How does a binder grip a surface where greasy side chains sit beside positive charges and exposed backbone? That is the problem posed by this site on a winged helix family transcriptional regulator from Chloroflexota. Covering nonpolar surface is generally favorable, but polar groups that lose their water need new partners.

The target sequence is: MECRLLAVLMRNAGEVLSRKYLMQEVWRTNFIDDTRTLEVHVCWLRKKIEEDPRRPRYLRTVRGKGYQFAIAN

The starting binder is a nanobody: QVQLQESGGGLVQAGGSLRLSCAASGSTVRDNAVTWYRQAPGKQREWVATMFPNGRLFYASSVEGRFTLSRDNAKNTVYLQMNSLKPEDTAVYYCNLIDDRINYWGQGTQVTVSS

Folding the sequences together gives this model.
């Protein structure tokens, strides 16, 4: 799951991806009330790729919108 | 100023190998994530592989087992060893480096795999 999450993020690097979009692309579900699965996997991916998961360099939360990998140029 | 220079592309027969290089200046491959992307004509850019500063490696499923990332910190260079090449690997390969959350791109190097 973390590899699939990273693949979706990297395919769309720089774009803010909604929680709904990520749930659909990674878990193939329209069940948006189950975003806790996404949050757990984001946490675990950060532990693998970030020097400090509490202050992410790469996988950031965009409050009220979703997640983003890096900032678009 | 961060600059990336890809090299090592070319024409190769299916089943062959190539090694791509991405030489960086103005930033370091030791301290920043480096990613390879590829783009075939008329297709969306595709993520290939990423090396994070902590040494963790991630590969797209389409290349896992065939492509290998490595780096030489002294030369400030990341390598993509591409083995068992297939015609569907034909693309322009781009190196990307993320420094302070900003993406930097090289000019690309063409890889063409003939059947």
């Amino acid at each position: 799951m973390e590899c699939r999450l990273l693949a979706v993020l990297m395919r769309n690097a720089g774009e803010v991806l909604s929680r709904k979009y990520l749930m659909q692309e990674v878990w193939r579900t329209n069940f948006i009330d189950d975003t806790r699965t996404l949050e757990v996997h984001v946490c675990w991916l950060r532990k693998k790729i970030e020097e400090d998961p509490r202050r992410p360099r790469y996988l950031r939360t965009v409050r009220g919108k979703g997640y983003q990998f890096a900032i678009a140029n | 100023q961060v600059q990336l220079q890809e090299s090592g592309g070319g024409l190769v027969q299916a089943g062959g190998s190539l090694r791509l290089s991405c030489a960086a200046s103005g930033s370091t491959v030791r301290d920043n994530a480096v990613t390879w992307y590829r783009q075939a004509p008329g297709k969306q850019r595709e993520w290939v592989a990423t090396m994070f500063p902590n040494g963790r490696l991630f590969y797209a499923s389409s290349v896992e087992g065939r492509f290998t990332l490595s780096r030489d910190n002294a030369k400030n260079t990341v390598y993509l060893q591409m083995n068992s090449l297939k015609p569907e690997d034909t693309a322009v390969y781009y190196c990307n480096l993320i420094d302070d959350r900003i993406n930097y791109w090289g000019q690309g190097t063409q890889v063409t795999v003939s059947s």

All structures and outcomes here come from computation, and none has been measured. Residues are numbered sequentially along each chain, not by an antibody scheme. Each candidate mutates the best design so far, the incumbent, and its mutations carry forward only if it becomes the new incumbent.

## Tryptophan at 56

What does R56W do in the binder's CDR2 loop? It is expected to hurt. Arginine lies against target K48 and hydrogen-bonds to its backbone. Tryptophan keeps the contact but loses the bond, which its larger surface apparently cannot repay.

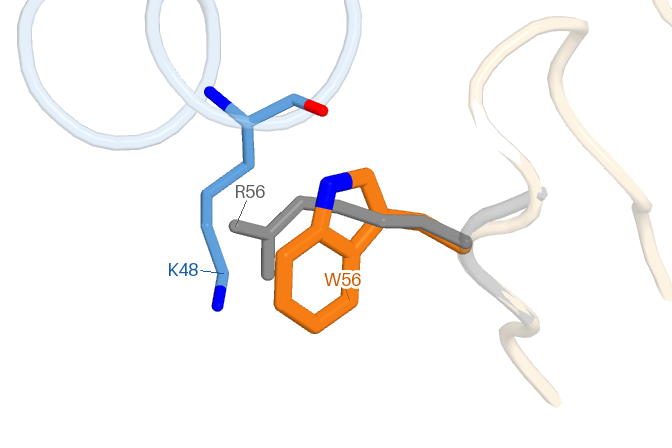
R56W beside target K48, with the old side chain gray, the new one orange and target residues blue. Each close-up shows one of several predicted models, with close polar atoms joined by dashes; only those that persist from model to model count as bonds in the text.

## An isomer at 98

Does I98L, in CDR3, make a difference? The candidate scores about level with the incumbent, which stays. Isoleucine touches target Y58, F69 and A70, while leucine touches Y58 and I71. With contacts also gained and lost elsewhere, the exchange seems to balance out.

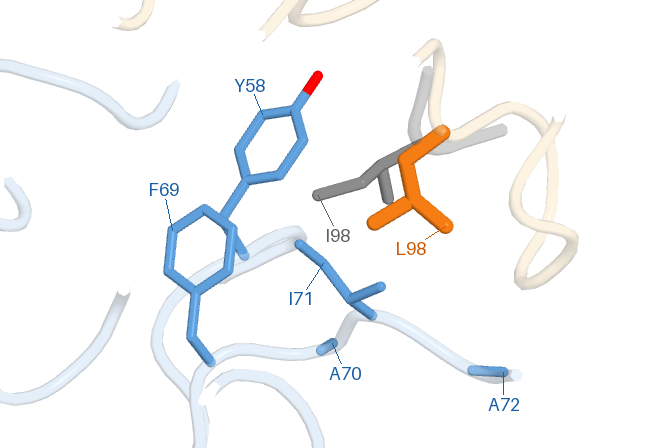
I98L among target Y58, F69, A70 and I71.

## Methionine and histidine

How does F52M/I102H fare? The modelled interface deteriorates. The binder's F52 ring nestles among target L6, I49, Y58 and F69, whereas methionine reaches only I49 and Y58. Binder position 102 had little contact to lose, so the missing ring is the likelier cause.

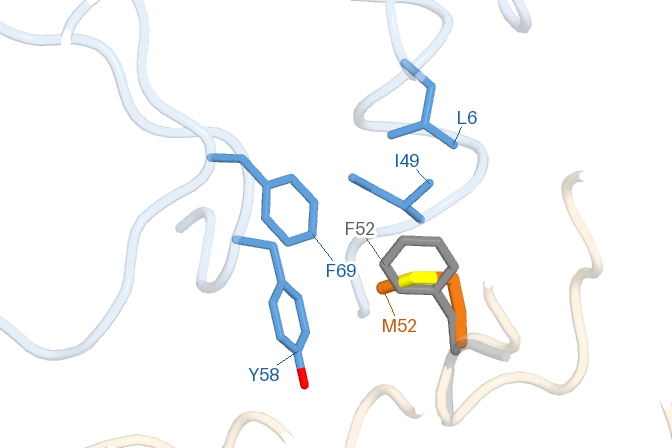
F52M against target L6, I49, Y58 and F69.

## Rearranging CDR2's rings

What happens with F52V/R56Y/F58W? The binder is predicted to bind more weakly. Tryptophan at 58 picks up target M10 and F69, but valine at 52 lets go of target L6 and F69, and tyrosine at 56 lacks the bond to target K48. New rings nearby do not seem to replace what is lost.

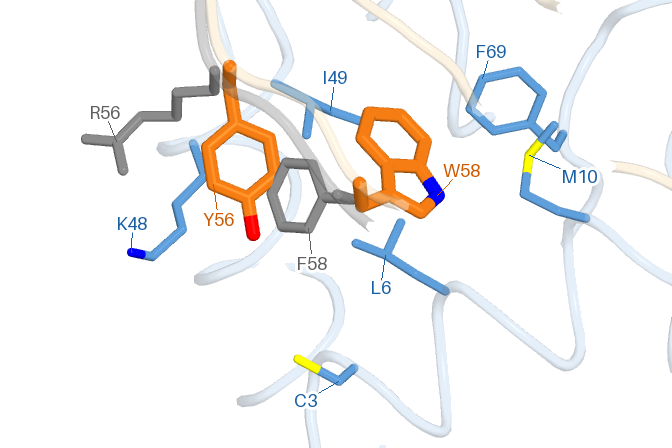
F58W and R56Y with target L6, M10, K48, I49 and F69.

## Aspartate and valine

Where does F58D/N103V land? It scores far below the incumbent. Binder F58 spans target L6, K48 and I49, while aspartate touches only L6, probably a costly place for a charge. Valine at 103 also gives up a hydrogen bond to the backbone of target I71.

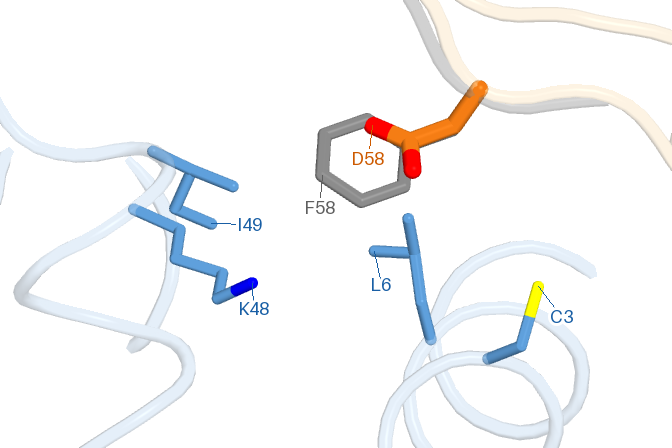
F58D near target L6, K48 and I49.

## Valines and an asparagine

What about F58V/R101N/N103V? The modelled interaction gets weaker. Valine at 58 is nonpolar, yet it too reaches only target L6, suggesting that size matters. In CDR3, N101 bonds to target R60 and A72 instead of P56 and I71, and V103 rests against I71 without bonding to it.

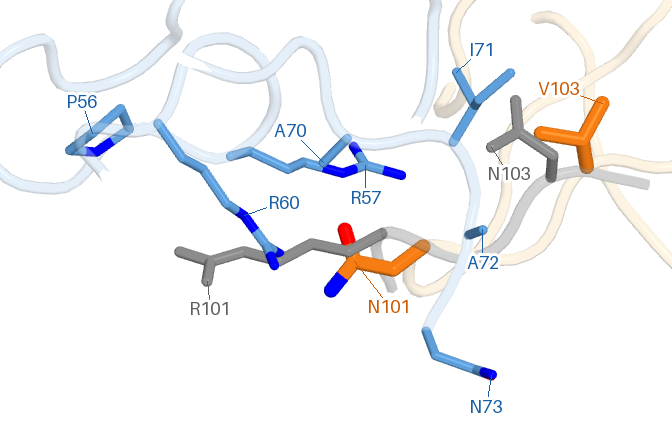
R101N and N103V with target P56, R60, I71 and A72.

## Relocating an arginine

Does F58R/R101S help or hurt? It is expected to hurt. Arginine at 58 reaches target L6 and K48 but misses I49, and it sets a positive charge beside that lysine. Serine at 101 keeps the backbone pairing with target I71 while losing the bond to P56.

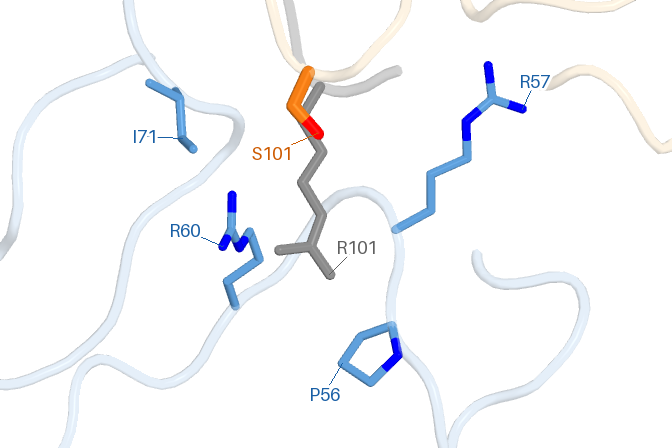
R101S beside target P56, R57, R60 and I71.

## A pair of leucines

How does the site take F58L/R101L? The modelled interface deteriorates sharply. Leucine at 58 retains only target L6, and leucine at 101 merely grazes the target, without the bonds to P56 and I71. Both loops lose contact, so neither mutation can take all the blame.

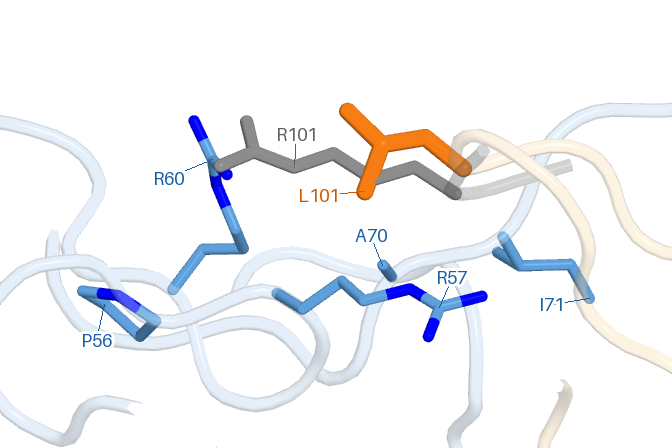
R101L near target P56, R57, R60 and I71.

## Histidines and a valine

What comes of D31H/I98V/D99H? The candidate is predicted to bind more tightly and becomes the incumbent. The mutated residues explain little: H31 keeps a backbone bond to target R57, V98 holds target Y58 and A70 but loses F69, and H99 makes no lasting contact. Nearby, binder N103 gains a backbone pairing with target I71, so CDR3 may sit better as a whole.

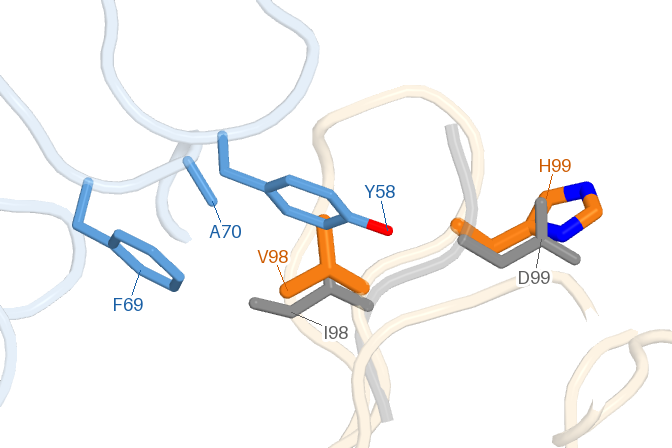
I98V and D99H with target Y58, F69 and A70.

## Changes across CDR2 and CDR3

What is the effect of P53L/R101L/Y104T? The modelled interaction gets much weaker. L53 adds a contact with target E51, but L101 and T104 both disengage, and binder N103 loses its backbone pairing with target I71. CDR3 appears to peel away from the target's tail.

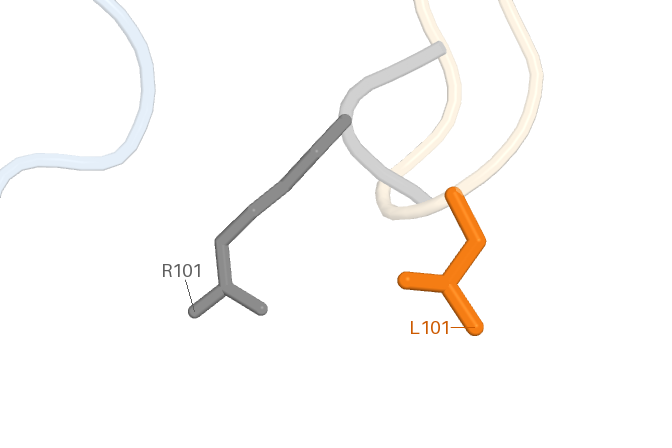
R101L, with the old binder laid onto the new pose and no target residue close enough to draw.

## Aromatics in CDR1 and CDR3

How does N32W/R101Y/N103Y compare? It scores below the incumbent. The tyrosines add plenty of contact, with Y103 reaching target A13, F69, A70 and I71, while W32 leans on target R57 without asparagine's hydrogen bond. That loss or crowding could be responsible, but the contacts do not settle it.

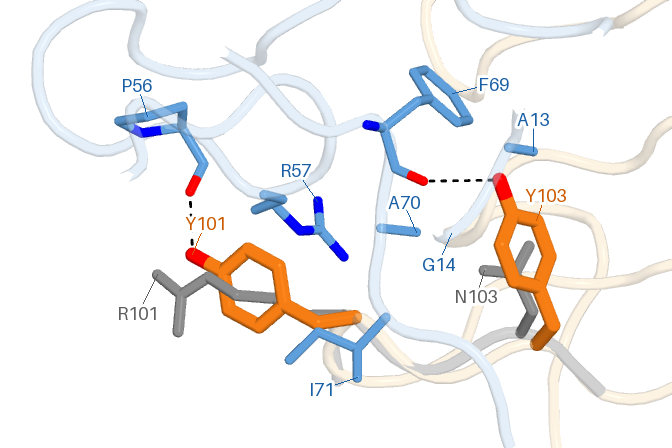
R101Y and N103Y among target A13, P56, R57, F69, A70 and I71.

## Glycine at 101

What if R101G removes the side chain altogether? Predicted binding is essentially unchanged, and the incumbent keeps its arginine. Glycine loses the contacts with target P56 and R57, but it sheds the charge near target R60 and preserves the backbone pairing with I71. These effects may cancel, or the backbone may be what matters most.

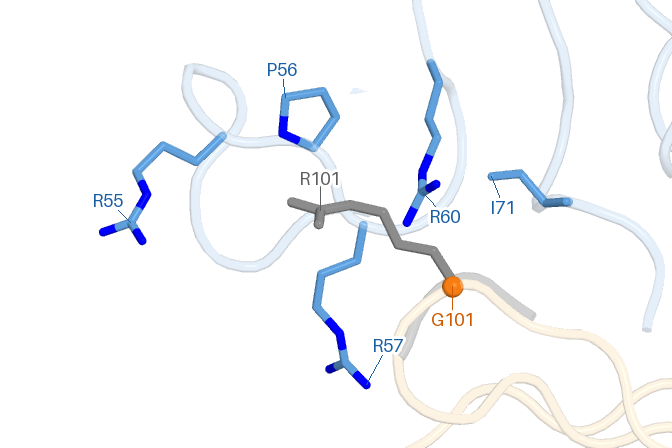
R101G beside target P56, R57, R60 and I71.

## A set of polar residues

Where does L57E/F58S/R101H lead? The candidate scores far below the incumbent. It has no reliable modelled position on the target, so its contacts cannot be read. Taking the F58 ring away from target L6 and I49 is a plausible cause, though it is not isolated.

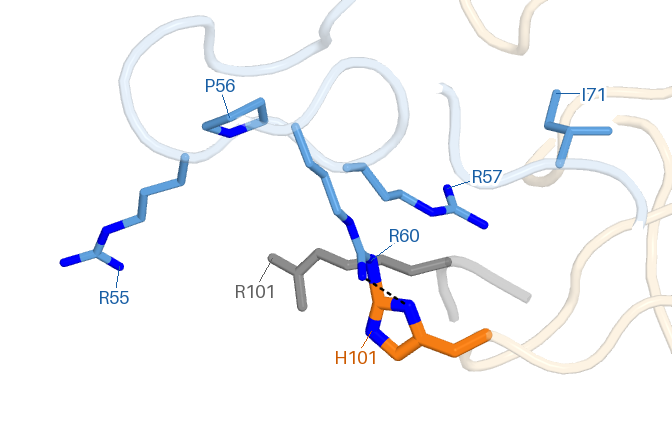
R101H with target P56, R57, R60 and I71.

## Facing the target's first helix

What does T35F/T50R/F58Q do? It is expected to hurt badly, and no trustworthy pose emerges. In the incumbent, T35 sits against target M10 and T50 just brushes it. Larger residues may not fit there, and glutamine replaces the ring that covers target L6 and I49.

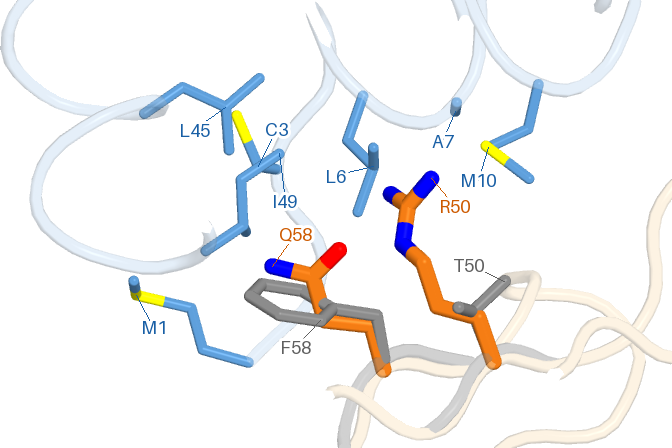
F58Q and T50R near target L6, M10 and I49, with the variant laid onto the earlier design's pose.

## Rings at 33 and 54

How does A33W/N54Y turn out? The binder is predicted to bind far more weakly, and its placement becomes uncertain. Its small A33 lies against target Y58 and bonds to it through the backbone, leaving what is probably too little room for tryptophan. The N54 side chain, which bonds to the backbone of target K48, is also gone.

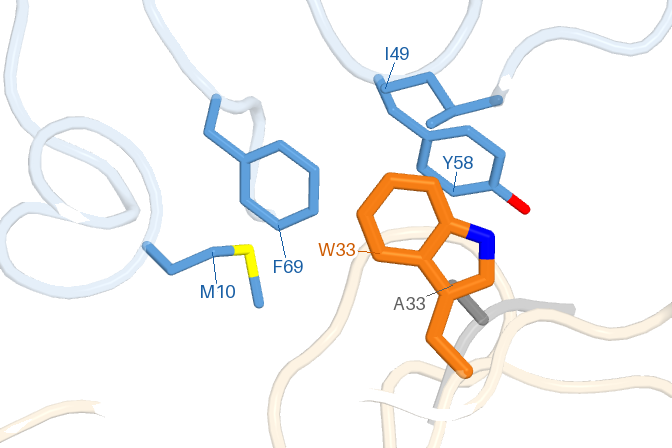
A33W with target M10, I49, Y58 and F69.

## Histidine and serine

What follows from Y59H/N103S? The modelled interface improves, giving a new incumbent. Serine loses asparagine's side-chain bond to target I71 but keeps the backbone bonds to I71 and N73. H59 only skims target M1 and E2, while neighboring binder F58 gains contact with target C3 and L45. Either mutation could be responsible.

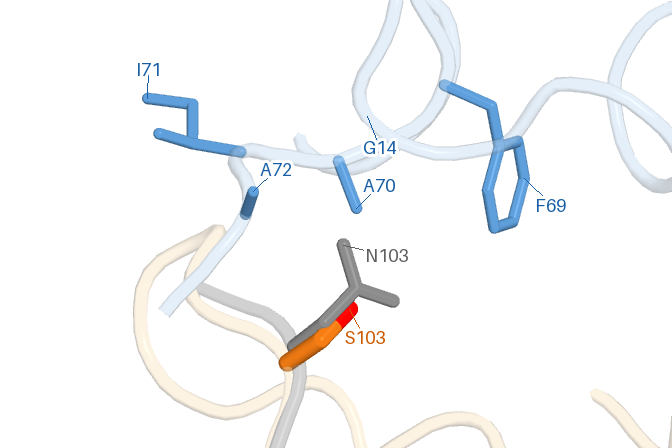
N103S beside target A70, I71 and A72.

## Leucine at 103

And what of S103L on its own? The modelled interaction gets stronger, and this candidate takes over as incumbent. Leucine keeps the backbone pairing with target I71 and settles against A13, A70 and I71. Covering this nonpolar patch seems to outweigh losing the bond to target N73 and the contacts binder F58 had just gained.

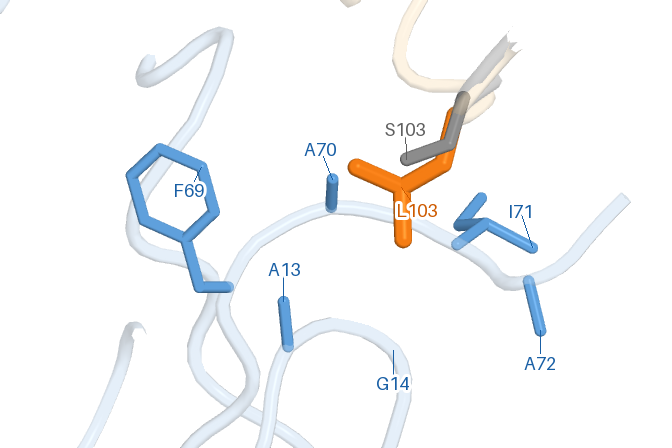
S103L against target A13, A70 and I71.

## Neighbors in CDR1

How does the interface respond to N32M/A33H? It deteriorates severely in the model, and the pose shifts. Methionine loses the hydrogen bond to target R57, while histidine touches target Y58 and F69 without alanine's backbone bond. Binder H31 and V98 lose their holds too, as though bulk at 33 pushes the loops out of place.

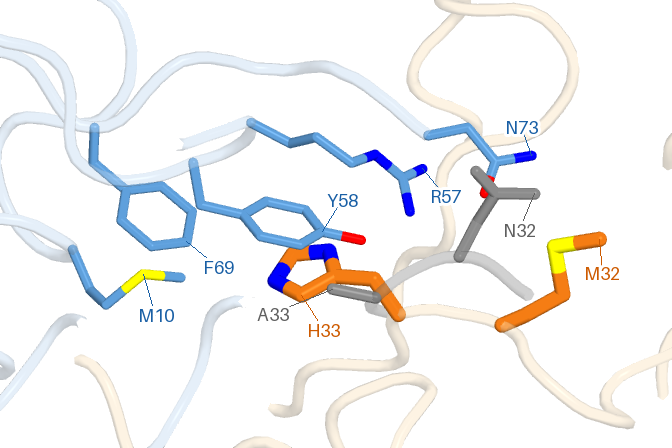
A33H and N32M with target R57, Y58 and F69.

## Revisiting 31 and 103

What if H31D/L103N restores the starting residues at these positions? The candidate scores below the incumbent. Either residue at 31 makes the backbone bond to target R57. Asparagine at 103 bonds to the backbone of target A70 but loses leucine's nonpolar contacts and its pairing with I71, making that the likelier cause.

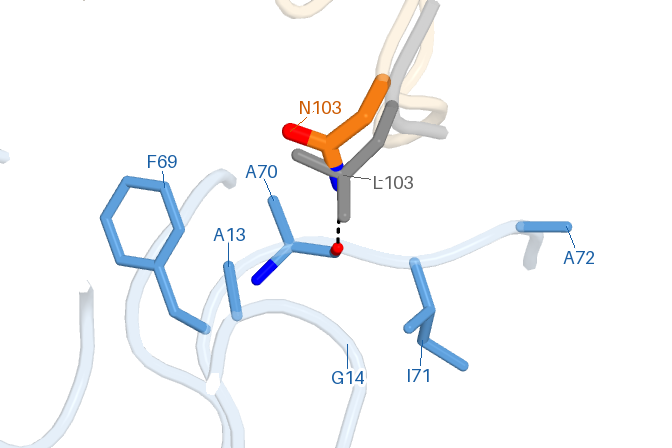
L103N near target A13, A70 and I71.

## What the target wants

The best design carries D31H/Y59H/I98V/D99H/N103L and scores far above the start, with a confidently predicted interface.

Its sequence is: QVQLQESGGGLVQAGGSLRLSCAASGSTVRHNAVTWYRQAPGKQREWVATMFPNGRLFHASSVEGRFTLSRDNAKNTVYLQMNSLKPEDTAVYYCNLVHDRILYWGQGTQVTVSS

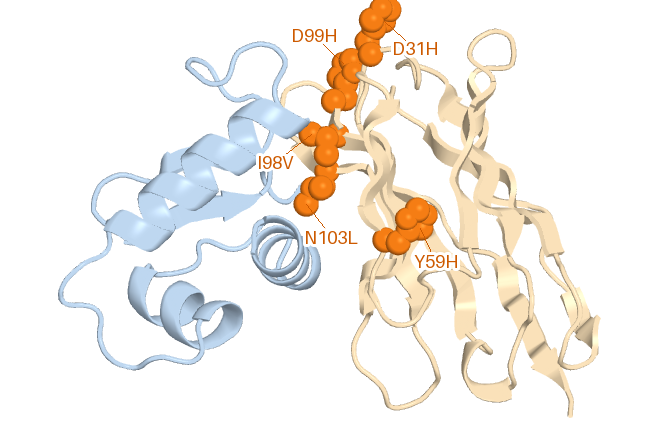
The final complex, with the target pale blue, the binder pale orange and side chains that differ from the start as orange spheres.

The predictions favor a nonpolar center, with binder F52 and F58 covering target L6, I49, Y58 and F69, and binder T35, Y37 and W47 gathered around target M10. Every candidate that replaces either phenylalanine scores lower, although each also carries other mutations.

Around that center, they favor hydrogen bonds from binder N32 to target R57 and from binder N54 and R56 to the backbone of target K48, with a small residue at binder position 33. In CDR3, they favor backbone pairing with target I71, an aliphatic residue at 98, and leucine at 103 over target A13, A70 and I71. Binder position 101 can do without its side chain, at least while that pairing survives.

The changes to avoid, on these predictions, are bulk at binder position 33, small or charged replacements for F58, and mutations that trade the surrounding hydrogen bonds for a bigger ring.